User: A phenylalanine sits on a strand of my target, the tRNA methyltransferase TrmO from a Rhodospirillaceae bacterium, with acidic residues nearby. What does that surface want from a 65-residue minibinder?

Target: MPQTASVTYIGKIITPYQNTDQCPGQARPENGTCQIVVNEEFAPAIQGLKIGGHIQVLYWFNQADRTALQRIPKWSKNNEMRGVFSIRSPMRPNPIALSTVEIFAIDENILTVTSMDCIDGTPLLDIKPYINQLEK

Starting binder: SSIEEVLRRIFEAAKKYGTSDEQLLWVLRRLKERYGAKEFLRALAEVVEDHPSYRPVRREIAREQ

Predicted structure:
């Protein structure tokens, strides 16, 4: 059996989307805004984030098929099967999503940010500052 | 940050990215609930003076009291 570790959800993403059909295909600022609610016990970790700054948000697609190792990507023109590590499918062994968002507001434990691509209540795993030199 | 600063950033982003009125109202309703209607609507009226294309959005959310 593979070695495992535990993570703690540190909050949740609040979006207007109630099911996956309503979600945009990608996190894009054209889709509006959403909110990140950081659990109160972790709220001190927000210190240092700035309005107008960008952050990388890691969140968990808790409805994903975690047995998937290969899929045909939705953008494929030739129906070629690909390994999930070569595409950004949410269906993967650890369905960790990553989005870069801009912060519009910080109010205690609540961040208002550019929109993400997930259903309302999606678990938050982590927040990192955006480091411009390495993002594509 | 003040309610006014938050609202200016949101309207600037909405204009920059072409956010629909429906998507904008969603976040404004959440902010109204969080800040309280009195303080929120006062701040919104002030900010909308610099963003007149959003006066219909202001009227819609004010009607919901």
């Amino acid at each position: 059996m593979p070695q495992t570790a535990s993570v703690t959800y540190i909050g949740k993403i609040i979006t207007p989307y109630q099911n996956t059909d309503q979600c945009p295909g990608q996190a894009r600022p054209e889709n509006g805004t959403c909110q990140i609610v950081v659990n109160e016990e972790f709220a001190p970790a927000i210190q240092g984030l700035k309005i107008g700054g960008h952050i990388q948000v890691l969140y968990w697609f808790n409805q994903a098929d975690r047995t998937a190792l290969q899929r045909i990507p939705k953008w494929s023109k030739n129906n070629e099967m690909r390994g999930v590590f070569s595409i950004r499918s949410p269906m993967r062994p650890n369905p960790i999503a990553l989005s870069t968002v801009e912060i519009f507001a910080i109010d205690e434990n609540i961040l208002t940010v550019t929109s993400m691509d997930c259903i309302d209540g999606t678990p938050l795993l982590d927040i990192k500052p955006y480091i411009n030199q390495l993002e594509k | 940050s003040s309610i006014e600063e938050v609202l200016r950033r949101i309207f600037e982003a909405a204009k920059k990215y072409g956010t629909s009125d429906e998507q904008l109202l969603w976040v404004l309703r959440r902010l109204k609930e969080r800040y309280g209607a009195k303080e929120f609507l006062r701040a919104l009226a002030e900010v909308v003076e610099d963003h007149p294309s959003y006066r219909p959005v202001r009227r819609e959310i004010a009607r919901e009291q």

Expert: The structures and binding outcomes here all come from prediction, not measurement. The helical starting binder has no reliable placement on the target. It is our working design until a candidate improves on it.

User: My colleague thinks I10L+R30M binds more poorly than the working design. Is that true?

Expert: Yes, predicted binding is weaker. Binder Ile10 in helix 1 becomes an isomer, and Arg30 in helix 2 loses its charge. Neither design docks convincingly, so contacts cannot explain the difference.

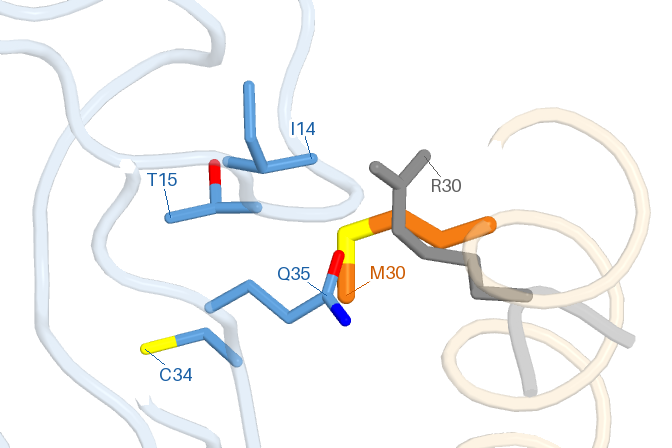
R30M is shown with the old side chain in gray, the new in orange, and target Ile14, Thr15, Cys34 and Gln35 in blue. Only one of the repeated predictions is pictured each time, with dashes for its possible hydrogen bonds; the discussion ignores those that don't recur across predictions.

User: What does R9S+Y17E+T19V do to affinity?

Expert: It lowers predicted affinity, so the start remains the working design. The changes make helix 1 more negative and remove a hydroxyl from the following loop. With no settled pose, the cause is unclear.

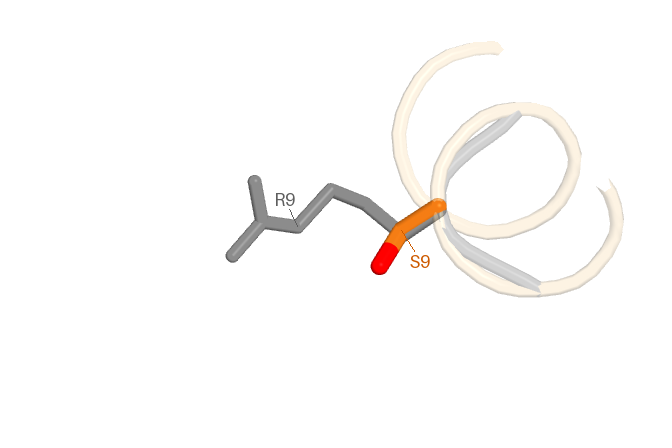
R9S is shown with the old binder laid onto the new pose and no target residue close enough to draw.

User: Does R9N+T19I weaken or strengthen the association?

Expert: It strengthens the modelled association, and this becomes the working design. A defined pose appears: binder Asn9 grazes target Ile51 and Phe104, while Ile19 in the binder's loop rests against target Gly32. Glycine leaves its backbone accessible, which may suit a larger nonpolar neighbour, but neither change is tested alone.

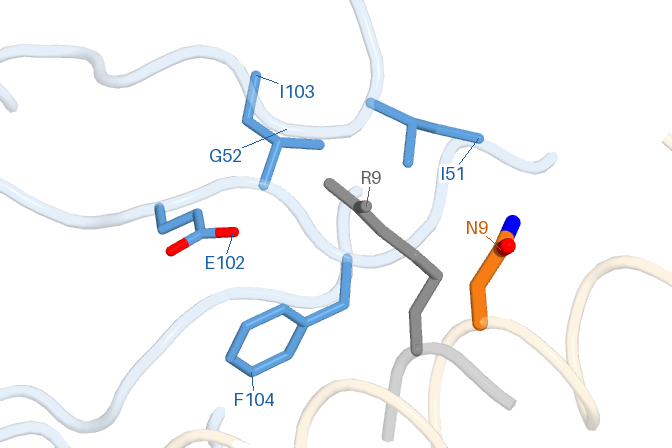
R9N is shown near target Ile51, Glu102 and Phe104.

User: Describe how predicted affinity responds to V6F+R34M.

Expert: Predicted affinity falls sharply, and the pose becomes uncertain. In the working design, Val6 in helix 1 meets target Ala105, while Arg34 in helix 2 forms salt bridges with target Asp107 and Glu108 and lies against Ile110. Methionine cannot pair with those acids, and phenylalanine may crowd valine's place. Either could be responsible.

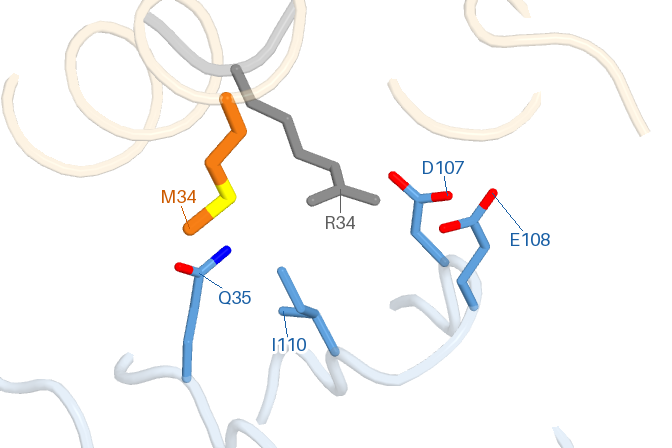
R34M is laid onto the earlier pose, beside target Asp107, Glu108 and Ile110.

User: Does Y17E+Q23D+V27L cost us anything?

Expert: Yes, a great deal of predicted binding, along with any clear placement. Binder Tyr17 hydrogen-bonds to target Glu102 and contacts Pro29, Phe104 and Thr114. In helix 2, binder Gln23 hydrogen-bonds to the backbone of target Asn31, and binder Val27 only brushes the surface. Glutamate beside Glu102 plausibly brings repulsion, though the other changes may contribute.

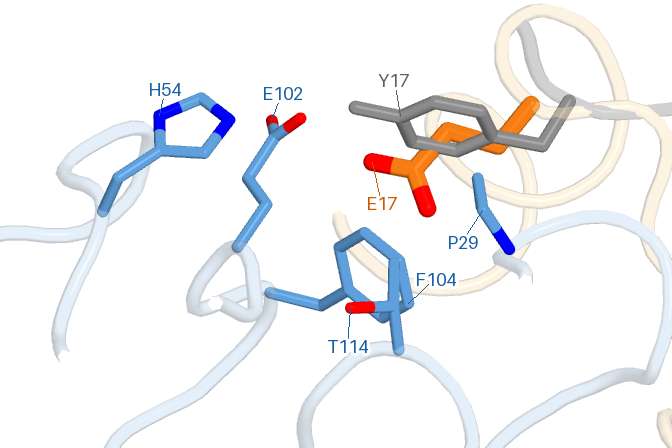
Y17E is laid onto the earlier pose, near target Pro29, Glu102, Phe104 and Thr114.

User: Is binding gained or reduced with I10H+W26L?

Expert: It is greatly reduced in the prediction, with no dependable pose. Binder Ile10 sits against target Thr112, and Trp26 in binder helix 2 spreads across target Ile14, Thr15, Pro16 and Cys34. Leucine probably cannot cover what the broad indole ring does, and histidine adds polarity at a packing position.

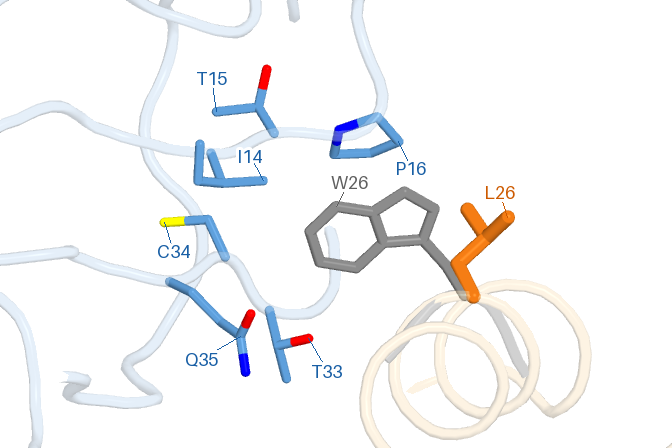
W26L is laid onto the earlier pose, beside target Ile14, Thr15, Pro16 and Cys34.

User: Is my colleague right that V6Q+N9D+A13V binds more poorly than the working design?

Expert: Yes, it is predicted to bind far more poorly and no longer docks clearly. These changes line helix 1, where binder Val6 meets target Ala105, and binder Asn9 and Ala13 face target Phe104. Glutamine makes a nonpolar contact polar, aspartate brings negative charge toward an acidic region, and valine suits helices less than alanine does. Their effects cannot be separated.

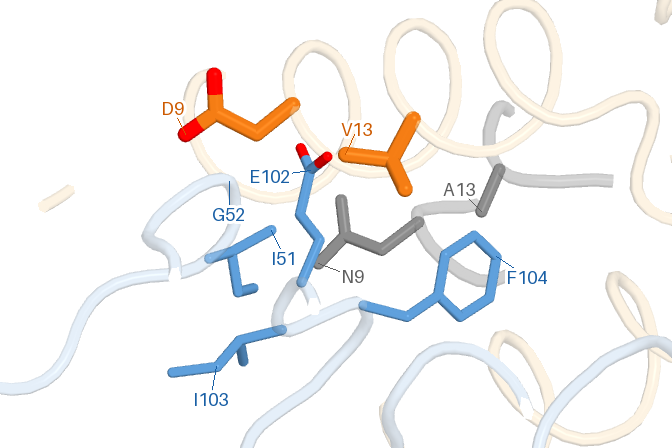
A13V and N9D are shown near target Ile51, Glu102 and Phe104.

User: What does V6Q+I19M+R34K do to affinity?

Expert: It lowers computed affinity greatly and leaves the placement unresolved. Lysine keeps the charge of binder Arg34, but lacks the guanidinium group that engages target Asp107 and Glu108. Methionine is more flexible than the isoleucine against target Gly32. These swaps may be less conservative than they look, or the polar V6Q beside target Ala105 may account for the loss.

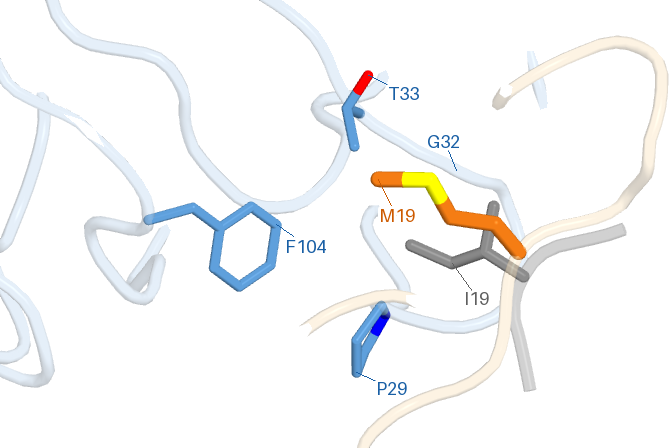
I19M is laid onto the earlier pose, near target Gly32, Thr33 and Phe104.

User: Does N9E+I10M+L31Y weaken or strengthen the association?

Expert: It weakens the predicted association severely, leaving no trustworthy pose. Binder Asn9 only skims target Ile51 and Phe104, as Leu31 in binder helix 2 does target Gln35. Added negative charge, tyrosine's bulk, or losing the fit of binder Ile10 against target Thr112 could each matter.

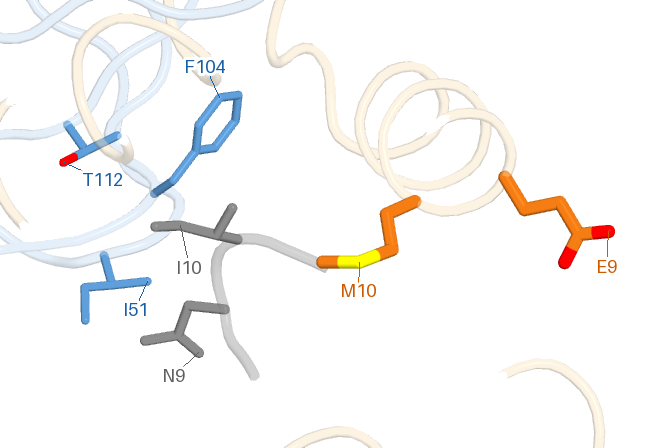
N9E and I10M are laid onto the earlier pose, beside target Ile51, Phe104 and Thr112.

User: Describe the effect of N9F+I10Q+W26Q on predicted affinity.

Expert: Predicted affinity drops steeply, and the docking becomes ambiguous. Glutamines replace the hydrophobic binder side chains against target Thr112 and the patch around Pro16, which probably weakens the packing of both helices. Phenylalanine at binder position 9 does not rescue the candidate, and its own effect is unknown.

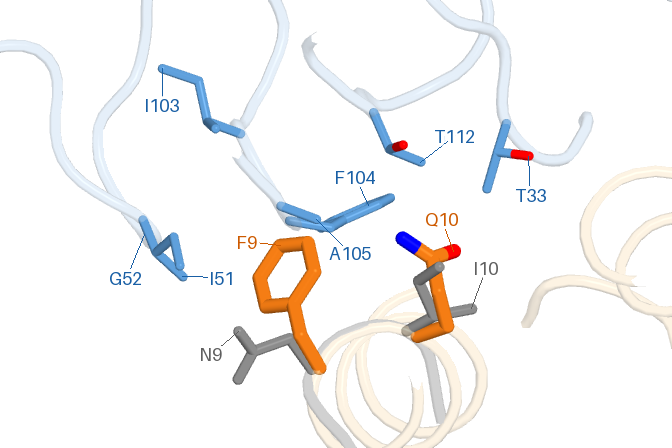
N9F and I10Q are laid onto the earlier pose, near target Ile51, Phe104, Ala105 and Thr112.

User: Does A13R cost us anything in binding?

Expert: No, it brings a large predicted gain and becomes the working design. Binder Ala13 touches only target Phe104. Arginine keeps that contact, reaches target Ile51 and forms a salt bridge with Glu102. Its hydrocarbon stem and charged tip seem well matched to a hydrophobic patch edged by an acid.

Contacts also appear elsewhere: binder Ile10 meets target Ala105, binder Ile19 meets target Phe104, and binder Gln23 hydrogen-bonds to the backbone of target Glu30. Here a single change earns the credit.

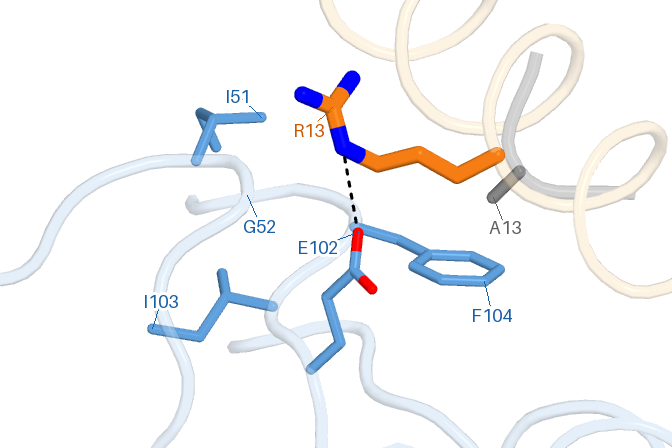
A13R is shown with target Ile51, Glu102 and Phe104.

User: Is binding gained or reduced with N9Q+R13N+R34L?

Expert: Modelled binding is much reduced, with no settled pose. Neutral replacements for binder Arg13 and Arg34 cannot keep the salt bridges to target Glu102, Asp107 and Glu108. That is a likely explanation, although lengthening binder Asn9, which rests on target Ile51, may also play a part.

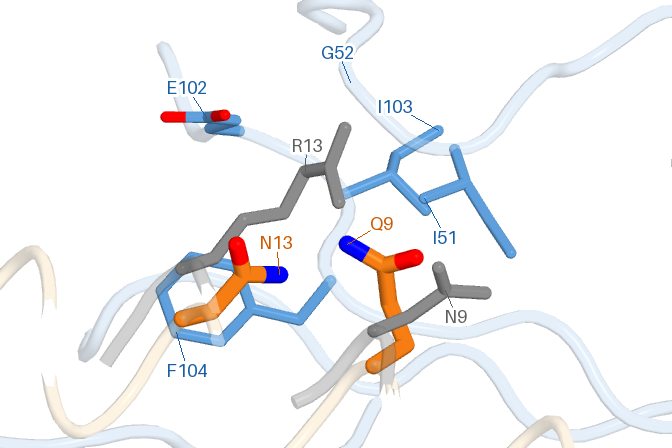
R13N and N9Q are shown near target Ile51, Glu102 and Phe104.

User: My colleague expects I3A+Y17K+Q23S to bind more poorly than the working design. Do you agree?

Expert: No, it is predicted to bind more strongly, and all three changes carry forward. Binder Lys17 replaces tyrosine's hydrogen bond to target Glu102 with a salt bridge, still touching Phe104 but giving up Pro29 and Thr114. Binder Lys16 loses its own bridge to that glutamate.

Binder Ser23 stays against target Gly32, trading glutamine's hydrogen bonds to Glu30 and Asn31 for a backbone hydrogen bond with Thr33. The smaller residue may let the loop settle closer: binder Ile19 now reaches target Asn31 and Thr33, and binder Ser20 pairs backbone to backbone with Asn31. Position 3 in binder helix 1 has no lasting contact before or after. The gain belongs to the combination.

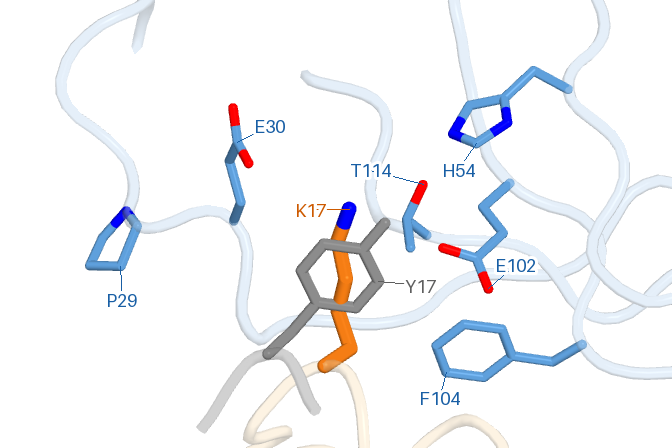
Y17K is shown with target Pro29, Glu102, Phe104 and Thr114.

User: What does I19T+W26L do to affinity?

Expert: It lowers predicted affinity substantially, and no clear pose survives. Binder Ile19 nestles among target Asn31, Gly32, Thr33 and Phe104, while binder Trp26 covers the patch around target Pro16. Both replacements offer less nonpolar surface, which probably matters, though neither is isolated.

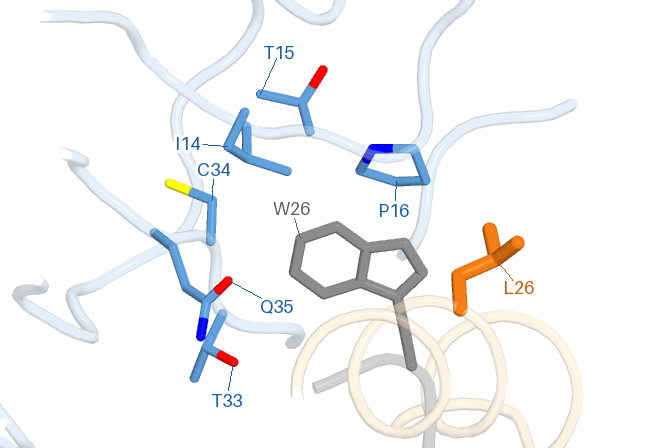
W26L is shown beside target Ile14, Thr15, Pro16 and Cys34.

User: Does P56A weaken or strengthen the association?

Expert: It weakens the computed association, so proline stays. Neither residue at this position in binder helix 4 consistently touches the target, so contacts do not explain the result. An effect on the binder's own shape is possible.

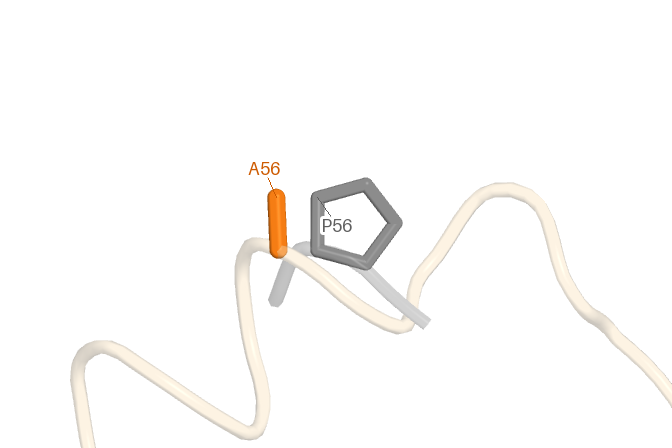
P56A is shown with no target residue close enough to draw.

User: Describe what happens to predicted affinity with K15R+A45K+R58Y.

Expert: Predicted affinity holds about steady, and the working design stays as it is. These positions in binder helices 1, 3 and 4 make no persistent target contact before or after, which may be why the changes are tolerated.

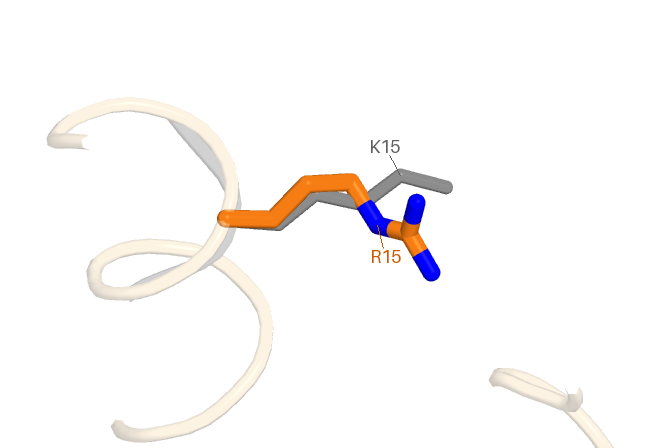
K15R is shown without any target residue in drawing range.

User: Does S2R+R13L+K17Y cost us anything?

Expert: Yes, predicted binding suffers heavily and the placement becomes unreliable. Binder Arg13 and Lys17 both pair with target Glu102 while lying against Phe104. Leucine and tyrosine could offer packing, but no positive charge. Tyrosine is compatible with docking in earlier designs, which casts suspicion on R13L. However, Ser2 in binder helix 1, which brushes target Asp107, changes too.

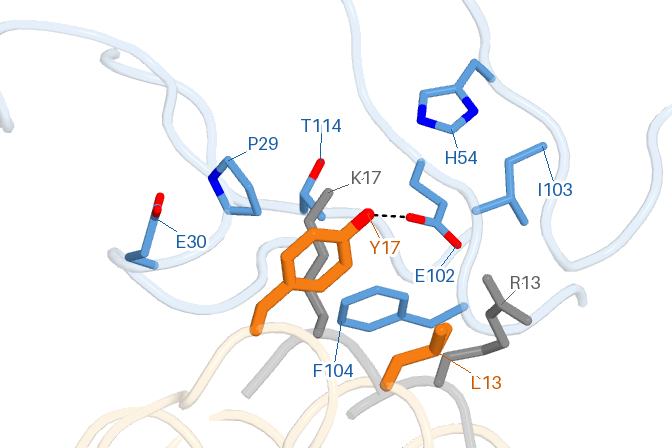
K17Y and R13L are shown near target Pro29, Glu102, Phe104 and Thr114.

User: Is binding gained or reduced with R30S?

Expert: It is sharply reduced in the prediction. Binder Arg30 lies against target Ile14 and hydrogen-bonds to Gln35. Serine keeps a hydrogen bond to Gln35 but loses the packing. Because this change comes alone, it suggests that arginine's reach, and perhaps its charge, supplies something the hydrogen bond cannot.

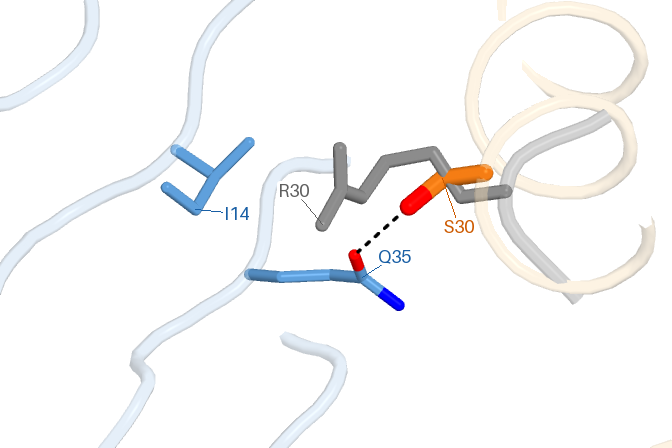
R30S is shown with target Ile14 and Gln35.

User: Is it true, as my colleague thinks, that K15R+H51F binds more poorly than the working design?

Expert: No, predicted binding is comparable, and the changes are not kept. Binder position 15 in helix 1 and position 51 in a loop have no sustained contact with the target in either design.

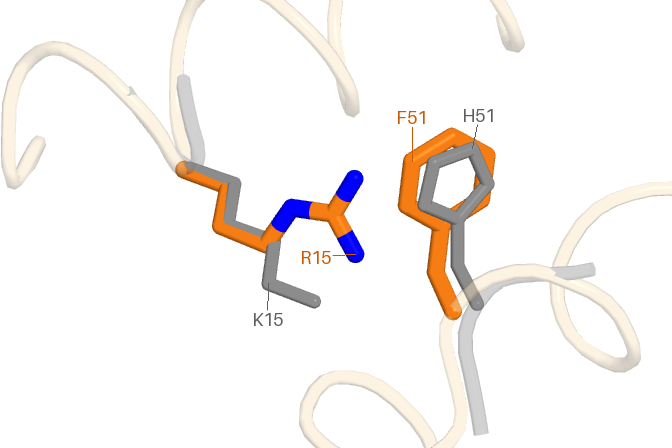
K15R and H51F are shown with no target residue near enough to draw.

User: Which design is best overall, and what does this target want?

Expert: The best carries I3A+R9N+A13R+Y17K+T19I+Q23S. It is predicted to bind far better than the start, with a confidently modelled interface.

Final binder: SSAEEVLRNIFERAKKKGISDESLLWVLRRLKERYGAKEFLRALAEVVEDHPSYRPVRREIAREQ

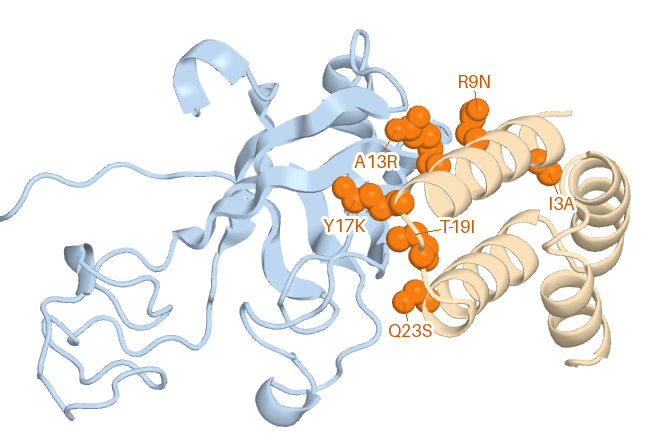
The final complex is shown with the target in pale blue, the binder in pale orange, and side chains that differ from the start as orange spheres.

The predictions favor long, positive side chains at binder positions 13 and 17, which lie against target Phe104 and pair with Glu102. Arg13 has the clearest support. Along the same helix, they favor nonpolar Val6 against target Asp107, nonpolar Ile10 against target Ala105 and Thr112, and neutral Asn9 beside target Ile51.

Around target Asn31 to Thr33, they favor the binder's hydrophobic Ile19 and small Ser23, with backbone hydrogen bonds involving Ser20 and Ser23. Binder helix 2 supplies the broad ring of Trp26 over target Ile14 to Pro16 and Cys34, the long Arg30 against target Ile14 and Gln35, and the positive Arg34 at target Asp107 and Glu108. Binder Val27 also rests on target Gln35, and binder Tyr35 hydrogen-bonds to target Asp107.

The predictions disfavor acids facing the target's Glu102 region, replacing the interface arginines, and shrinking the hydrophobic contacts or making them polar. Most of that evidence comes from combined changes, with only binder positions 13, 30 and 56 tested alone. Candidates that change only positions away from the interface bring no predicted gain, and Pro56 is best kept.